The target is a Cytophagales protein annotated as thymidylate synthase, possibly a single domain of it. The site combines strands, their adjoining loops and a neighbouring helix, and the binder is a nanobody.

Target sequence: MSSPENIKYQLSPRLVASDVAGETVILDYEAGKYFGLEGVGGFVWSLIQKKGPVSLADLCGEVMVEYDVDEGTCMDDLQALMTNLKENGLIEVSS

Starting nanobody: QVQLQESGGGLVQAGGSLRLSCTVSGRTFSNYRMGWFRQAAGKGREFVAAMNWRTGSTYHTDSVKGRFTISKDSAKNTMYLQMNSLKPEDTAVYYCAHGETTGGFVYWYPWDNWGQGTQVTVSS

In silico complex, binder last:
């Protein structure tokens, strides 16, 4: 079993995403579902797009360079985001 | 529950203008986004423009920037899409959409509520 630190995230290959004026709009063709990411959420999405597969710790480290946030809040909110994105099929996990 | 009703679609010549309206009713929270998406025949739905309802900040996809303007009338709970310099490639069903943030320091929201759509046809 992989430990949580070994879990890495990458974008689902079937998605189309657009970065529009600080918004990231994500389209899942098969499900007909659409999602918006703003601010830190959009920044995180771009990191996964560019550097995936990536770990939660690596994402949090990048976020804390760019945003004034404590590690606990960053990890908690990013974990919630990753869970939501995974549940909606927008990212995939590996270990 | 949020309900959305679009109007203002129709047939227009290339280079013309059209204004779409979307009236919002039902229960909403204070921090939500309203937006316009469109779907051309045989293609997937694509984002056109959105507005943060609380702050008034607006966002437009690059292909419509400078030609389309999203705006609101808060007293009427109505969002507008002013479409100028229309091109045949703007032909689509235009959907009004609503999304509420899920909270936290990371801003993420599903676009869960949709109108039935209004057809815009731009002839050459």
């Amino acid at each position: 079993m992989s430990s949580p630190e070994n879990i890495k995230y990458q974008l689902s290959p079937r998605l189309v995403a657009s970065d529009v004026a600080g918004e990231t709009v994500i389209l899942d063709y098969e499900a007909g579902k659409y999602f918006g990411l703003e601010g830190v959420g959009g920044f995180v999405w771009s990191l996964i797009q560019k550097k995936g597969p990536v770990s939660l710790a690596d994402l949090c480290g990048e976020v804390m360079v760019e945003y004034d946030v404590d590690e606990g809040t960053c990890m908690d909110d990013l974990q919630a985001l990753m869970t939501n994105l995974k549940e909606n099929g927008l990212i995939e996990v590996s270990s | 529950q949020v309900q959305l009703q679009e109007s203002g679609g129709g047939l227009v010549q290339a280079g013309g203008s059209l204004r779409l309206s979307c009236t919002v009713s039902g229960r909403t929270f204070s921090n939500y986004r309203m937006g316009w998406f469109r779907q051309a025949a045989g293609k997937g739905r694509e984002f056109v423009a959105a507005m943060n309802w609380r702050t008034g900040s607006t966002y437009h996809t690059d292909s419509v920037k400078g030609r389309f303007t999203i705006s609101k009338d808060s007293a009427k709970n109505t969002m507008y899409l002013q479409m100028n310099s229309l091109k045949p490639e703007d032909t689509a069903v235009y959907y009004c959409a609503h999304g509420e943030t899920t909270g936290g320091f990371v801003y993420w929201y599903p676009w869960d509520n949709w109108g039935q759509g209004t057809q815009v046809t731009v002839s050459s």

Residues are numbered sequentially along each chain, not by an antibody scheme. All structures and outcomes here come from computation, not experiment. Each trial makes substitutions in the incumbent, the best nanobody so far.

At the start, the CDR3 loop hydrogen-bonds along the backbone of target Tyr34, Gly36 and Glu38, while framework residues Phe37 and Phe47 cover target Val25.

## Trial 1: Trp108 and Trp111

Problem: What do W108Q and W111P do in CDR3?

Solution: Predicted binding is reduced, and the pose becomes uncertain. The incumbent's Trp108 fills a hydrophobic patch around target Phe35, Leu37 and Leu81, and Trp111 bonds to the backbone of target Tyr34. Glutamine is polar and proline lacks a backbone NH, so either could be responsible.

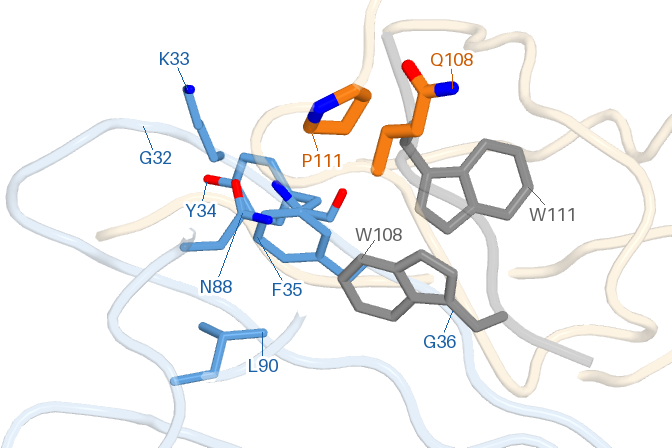
W108Q and W111P overlaid on the earlier pose near target Tyr34 and Phe35, with old side chains gray, new ones orange and target residues blue. Dashes in these pictures mark polar contacts in a single prediction; the discussion ignores those that don't recur across predictions.

## Trial 2: Tyr109 and Pro110

Problem: How does CDR3 respond to Y109H with P110Q?

Solution: The variant ranks lower and cannot be placed reliably. Tyr109 hydrogen-bonds to target Gly36 and Glu38, and Pro110 rests against target Phe35. A smaller ring or a looser backbone might disturb this stretch.

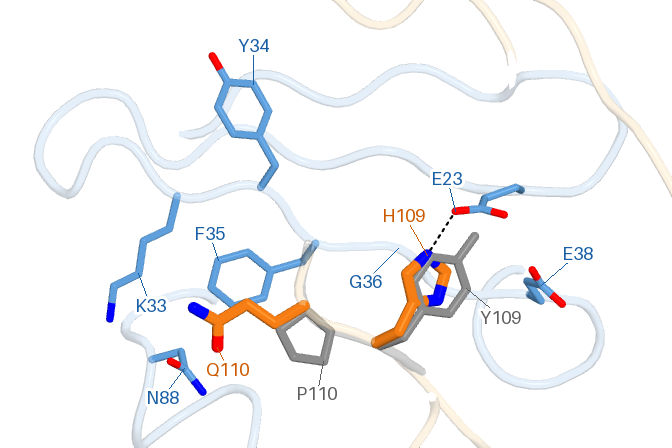
Y109H and P110Q near target Phe35, Gly36 and Glu38.

## Trial 3: Arg33 and Tyr107

Problem: What follows from R33G in CDR1 and Y107F in CDR3?

Solution: The modelled interface deteriorates, leaving no dependable pose. Both original residues meet target Glu38. Phenylalanine could keep Tyr107's backbone bond, but glycine cannot replace Arg33's salt bridge, making it the likelier cause.

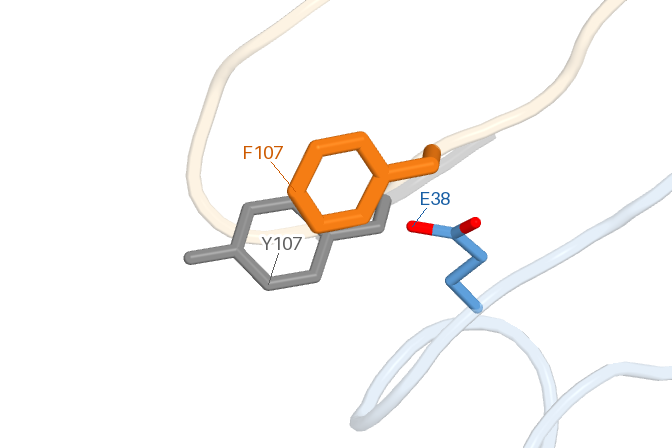
Y107F beside target Glu38.

## Trial 4: Leucine at 109

Problem: Can Y109L serve in CDR3?

Solution: The variant is predicted to bind more weakly, in an uncertain orientation. Leucine lacks the ring and hydroxyl that tyrosine offers target Gly36 and Glu38, suggesting that hydrophobicity alone is insufficient.

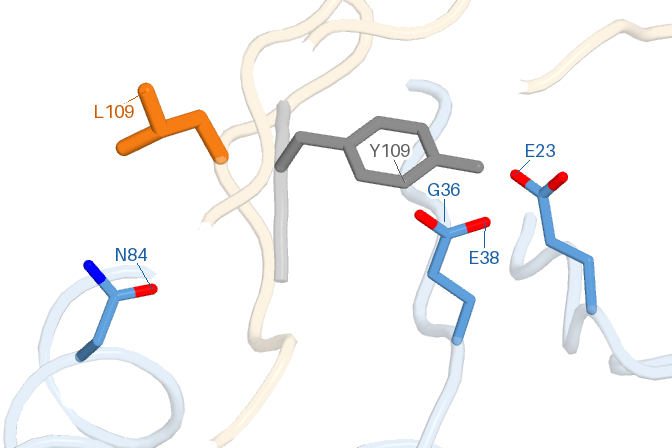
Y109L near target Gly36 and Glu38.

## Trial 5: Glutamine at 109

Problem: What about the polar alternative, Y109Q?

Solution: It ranks lower, with its placement unresolved. Glutamine can hydrogen-bond, but probably cannot cover target Gly36 as tyrosine's flat ring does.

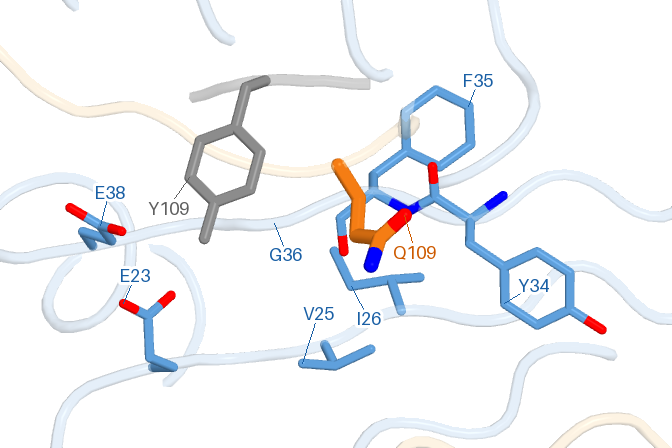
Y109Q overlaid on the earlier pose near target Gly36 and Glu38.

## Trial 6: Asn52 and Tyr107

Problem: What happens with N52K in CDR2 and Y107K in CDR3?

Solution: Predicted binding is greatly improved, and this becomes the incumbent. Asn52 had no steady partner, whereas Lys52 forms a salt bridge with target Glu38. Lys107 still touches that glutamate, though without Tyr107's backbone bond, and Arg33 gains a bridge to target Glu23. Positive charge plausibly suits this acidic pair, but neither lysine can be credited alone.

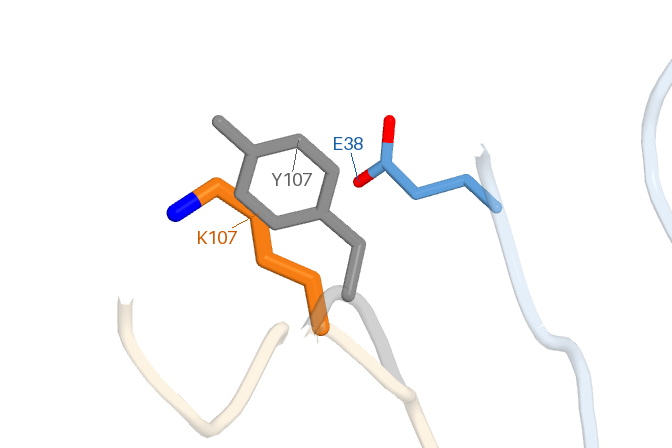
Y107K beside target Glu38.

## Trial 7: Thr101 and Trp108

Problem: How do T101A and W108D fare in CDR3?

Solution: The variant ranks far lower and has no trustworthy pose. Thr101 only grazes target Glu38, while Trp108 lies against target Phe35, Leu37 and Leu81. Putting a charge in that hydrophobic patch is probably the larger cost.

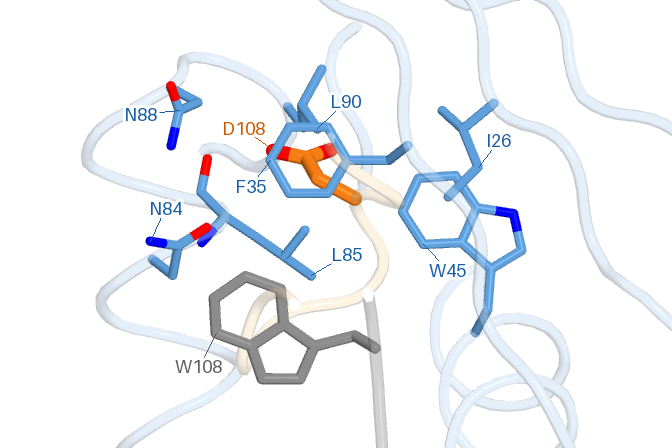
W108D overlaid on the earlier pose near target Phe35, Leu85 and Leu90.

## Trial 8: Lys52 and Phe105

Problem: What comes of K52R in CDR2 with F105I in CDR3?

Solution: Predicted binding is sharply reduced, and the docking is doubtful. Arginine keeps the charge Lys52 presents to target Glu38 but changes its geometry. Isoleucine removes the ring nestled among target Val40, Val63, Tyr67 and Val69. Either change could matter.

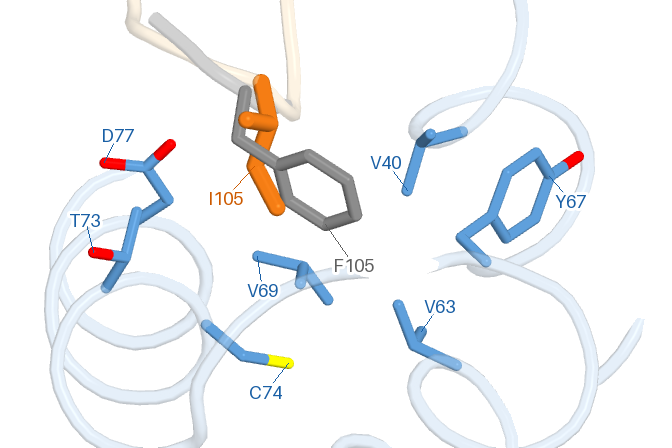
F105I among target Val40, Val63, Tyr67 and Val69.

## Trial 9: Phe105 and Trp111

Problem: What does exchanging CDR3 aromatics through F105W and W111Y do?

Solution: The variant ranks far lower. Yet Trp105 keeps phenylalanine's contacts and adds target Thr73, and Tyr111 still meets target Tyr34 and Phe35. Nearby, the binder's Tyr109 switches its hydrogen bond from target Glu23 to Glu38, and Lys107 loses its contact there. These modest changes do not clearly explain the drop.

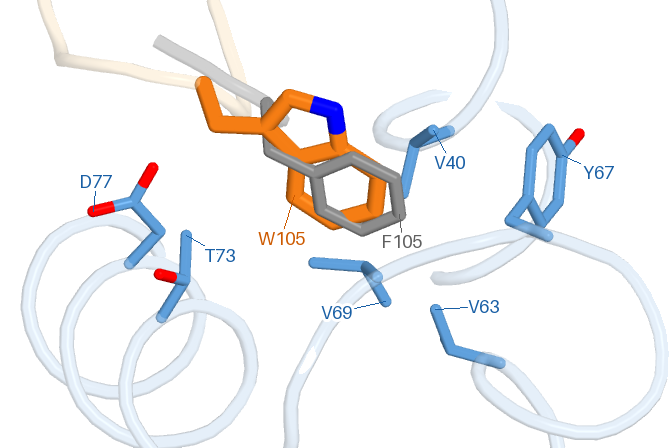
F105W near target Val40, Tyr67 and Thr73.

## Trial 10: Lysine at 109

Problem: Does Y109K suit the nearby glutamates?

Solution: The variant is predicted to bind much more weakly, with no settled pose. The incumbent's Tyr109 hydrogen-bonds to target Glu23 and covers target Gly36 and Leu37. A favorable charge apparently cannot replace that fit.

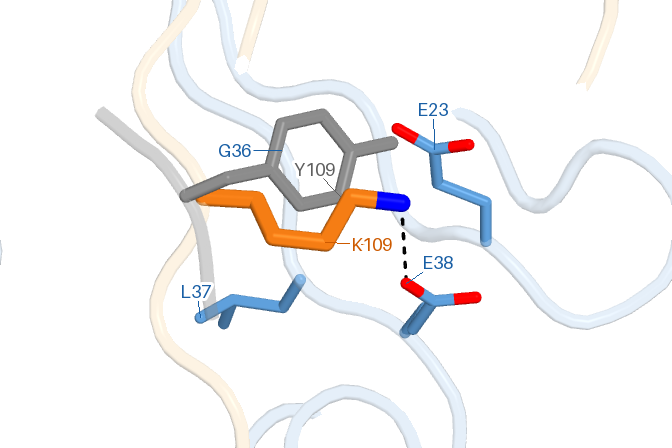
Y109K near target Glu23, Gly36 and Leu37.

## Trial 11: Tyr59 and Trp108

Problem: What is the effect of Y59F in CDR2 plus W108L in CDR3?

Solution: The modelled interface deteriorates badly, and its geometry is unreliable. Position 59 loses its hydroxyl near target Val20 and Glu23, while leucine offers target Phe35 and Leu37 less surface than tryptophan. The two effects cannot be separated here.

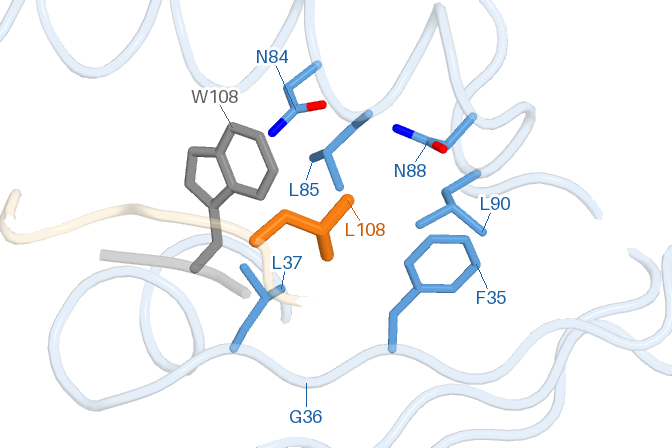
W108L near target Phe35 and Leu37.

## Trial 12: Lysine at 33

Problem: Is R33K an equivalent exchange in CDR1?

Solution: It ranks far lower, and no clear pose emerges. Arg33 bridges both target Glu23 and Glu38. Its broad guanidinium group can probably span them in a way lysine's single amine cannot.

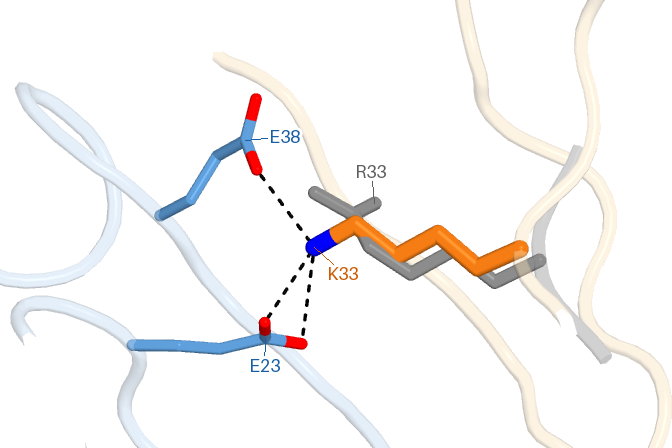
R33K near target Glu23 and Glu38.

## Trial 13: Gly104 and Phe105

Problem: How does CDR3 take G104P with F105W?

Solution: Predicted binding is reduced. Pro104 presses against target Asp77, which glycine only brushed. Trp105 retains the old contacts and also leans on that aspartate, while Lys52 adds a bridge to target Glu23. These gains do not explain the result, though proline may strain the loop.

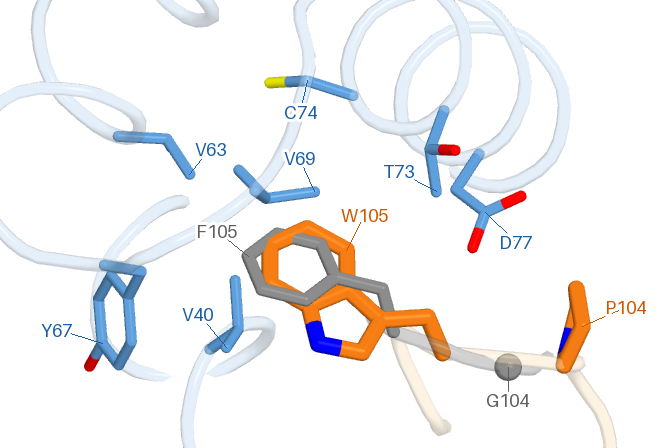
G104P and F105W near target Val40, Tyr67 and Asp77.

## Trial 14: Tryptophan at 107

Problem: What does K107W do in CDR3?

Solution: The variant ranks much lower and cannot be positioned with confidence. A flexible, positive side chain beside target Glu38 gives way to a bulky neutral one, which probably complements the acid less well.

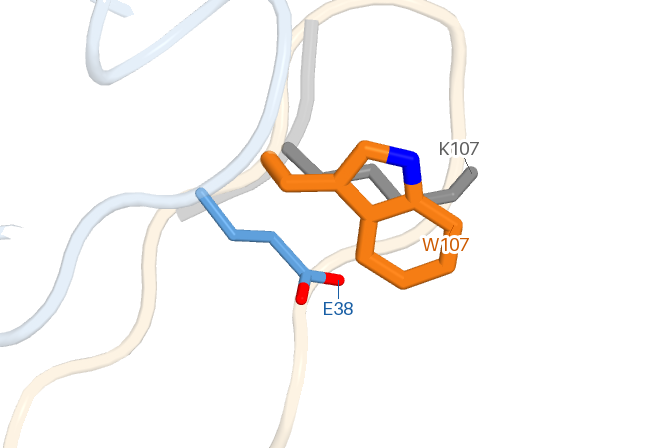
K107W beside target Glu38.

## Trial 15: Alanine at 108

Problem: How does W108A fare alone?

Solution: Predicted binding is greatly reduced, leaving the pose in doubt. A methyl group cannot fill tryptophan's space among target Phe35, Leu37, Leu81 and Asn84. This single substitution suggests that the incumbent depends on that bulk.

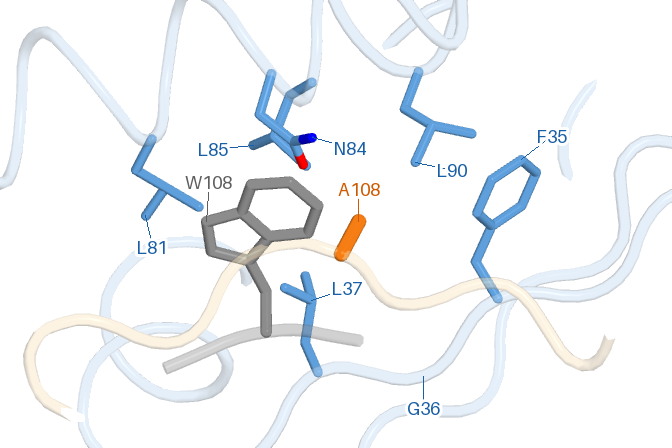
W108A near target Phe35, Leu37 and Leu81.

## Trial 16: Val106 and Tyr109

Problem: What results from combining V106Y and Y109K in CDR3?

Solution: The modelled interface deteriorates severely, with no credible placement. Val106 tucks against target Val40, Asp77 and Leu81, where tyrosine may be too large. However, Y109K alone already ranks far lower, so the effect of V106Y is unknown.

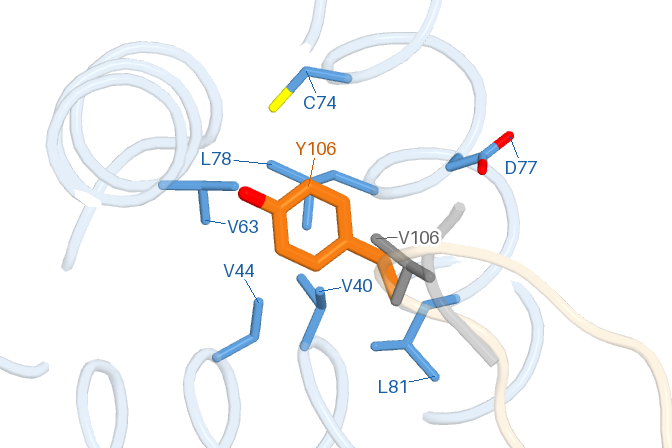
V106Y overlaid on the earlier pose near target Val40, Asp77 and Leu81.

## Trial 17: Glutamate at 111

Problem: What happens when W111E puts an acid in CDR3?

Solution: Predicted binding is improved, and the variant becomes the incumbent. Glu111 gives up tryptophan's contacts with target Tyr34 and Phe35 and forms a salt bridge with target Lys33.

The pose shifts too. The binder's Gly104, Val106 and Trp108 now pair with the backbone of target Glu38, Gly36 and Tyr34, respectively. Phe105 leaves target Val40, Val63 and Tyr67 for the patch Trp108 occupied. The gain may owe as much to this realignment as to the new charge pair.

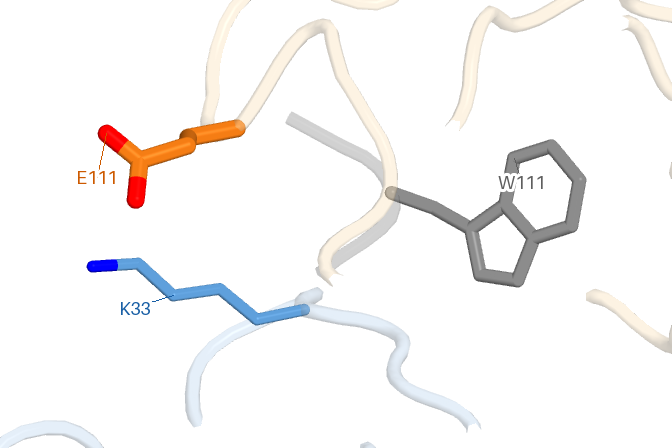
W111E beside target Lys33, with the old binder overlaid on the new pose.

## Trial 18: Phenylalanine at 59

Problem: What does Y59F do by itself in CDR2?

Solution: The variant ranks far lower. Phenylalanine touches target Val20 and Glu23 just as tyrosine does, so the contacts do not account for this. The hydroxyl may suit the polar surroundings of the glutamate.

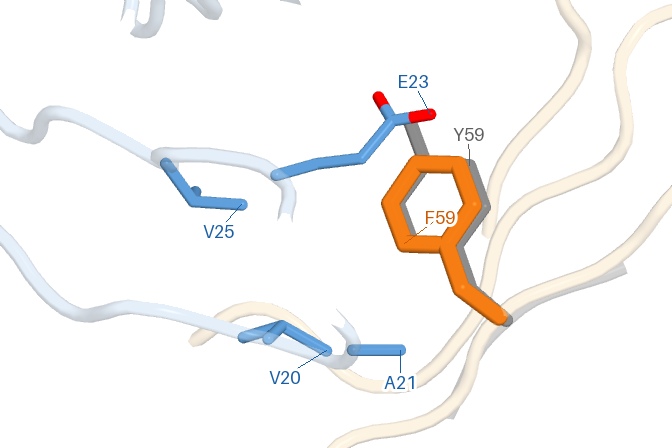
Y59F near target Val20 and Glu23.

## Trial 19: Phe105 and Glu111

Problem: How does the realigned CDR3 respond to F105W and E111D?

Solution: The variant is predicted to bind far more weakly, and its pose is indeterminate. Tryptophan may crowd the space Phe105 fills among target Phe35, Leu37, Leu85 and Leu90. Alternatively, the shorter aspartate may not reach target Lys33.

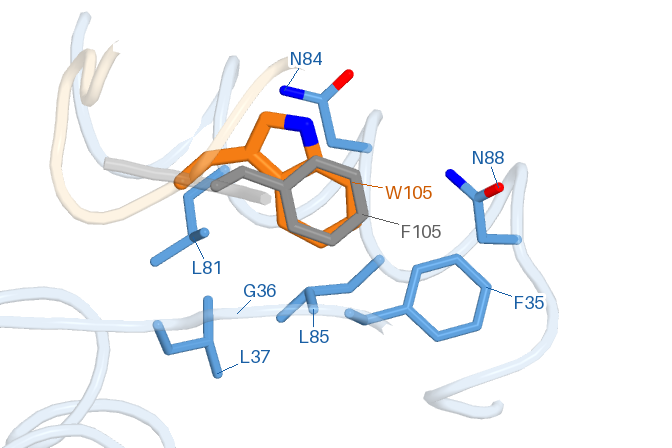
F105W near target Phe35, Leu37 and Leu85.

## What the target wants

The best design comes from trial 17 and carries N52K, Y107K and W111E. It ranks far higher than the start, and its predicted interface is moderately confident.

Final nanobody: QVQLQESGGGLVQAGGSLRLSCTVSGRTFSNYRMGWFRQAAGKGREFVAAMKWRTGSTYHTDSVKGRFTISKDSAKNTMYLQMNSLKPEDTAVYYCAHGETTGGFVKWYPEDNWGQGTQVTVSS

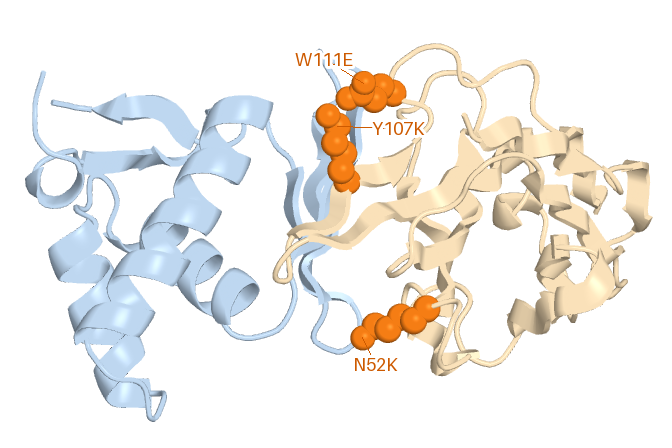
The final complex, with the target pale blue, the binder pale orange and side chains that differ from the start as orange spheres.

The predictions favor complementary charges: the binder's Arg33 and Lys52 facing target Glu23 and Glu38, and Glu111 facing target Lys33. Between these, they favor a CDR3 backbone paired with target Tyr34, Gly36 and Glu38, with Lys107 hydrogen-bonding to target Asn88.

They also favor an aromatic ring in the patch around target Phe35 and Leu37, supplied first by Trp108 and finally by Phe105. Trp108 then covers target Tyr34 and Phe35, while Phe47 and Tyr59 meet target Val20.

The predictions argue against seemingly conservative exchanges such as R33K and Y59F. In the earlier pose, they also disfavor shrinking Trp108, replacing Tyr109 or putting tryptophan at 107, though these were not retried after the shift. Every variant with tryptophan at 105 ranks lower, but always alongside another substitution.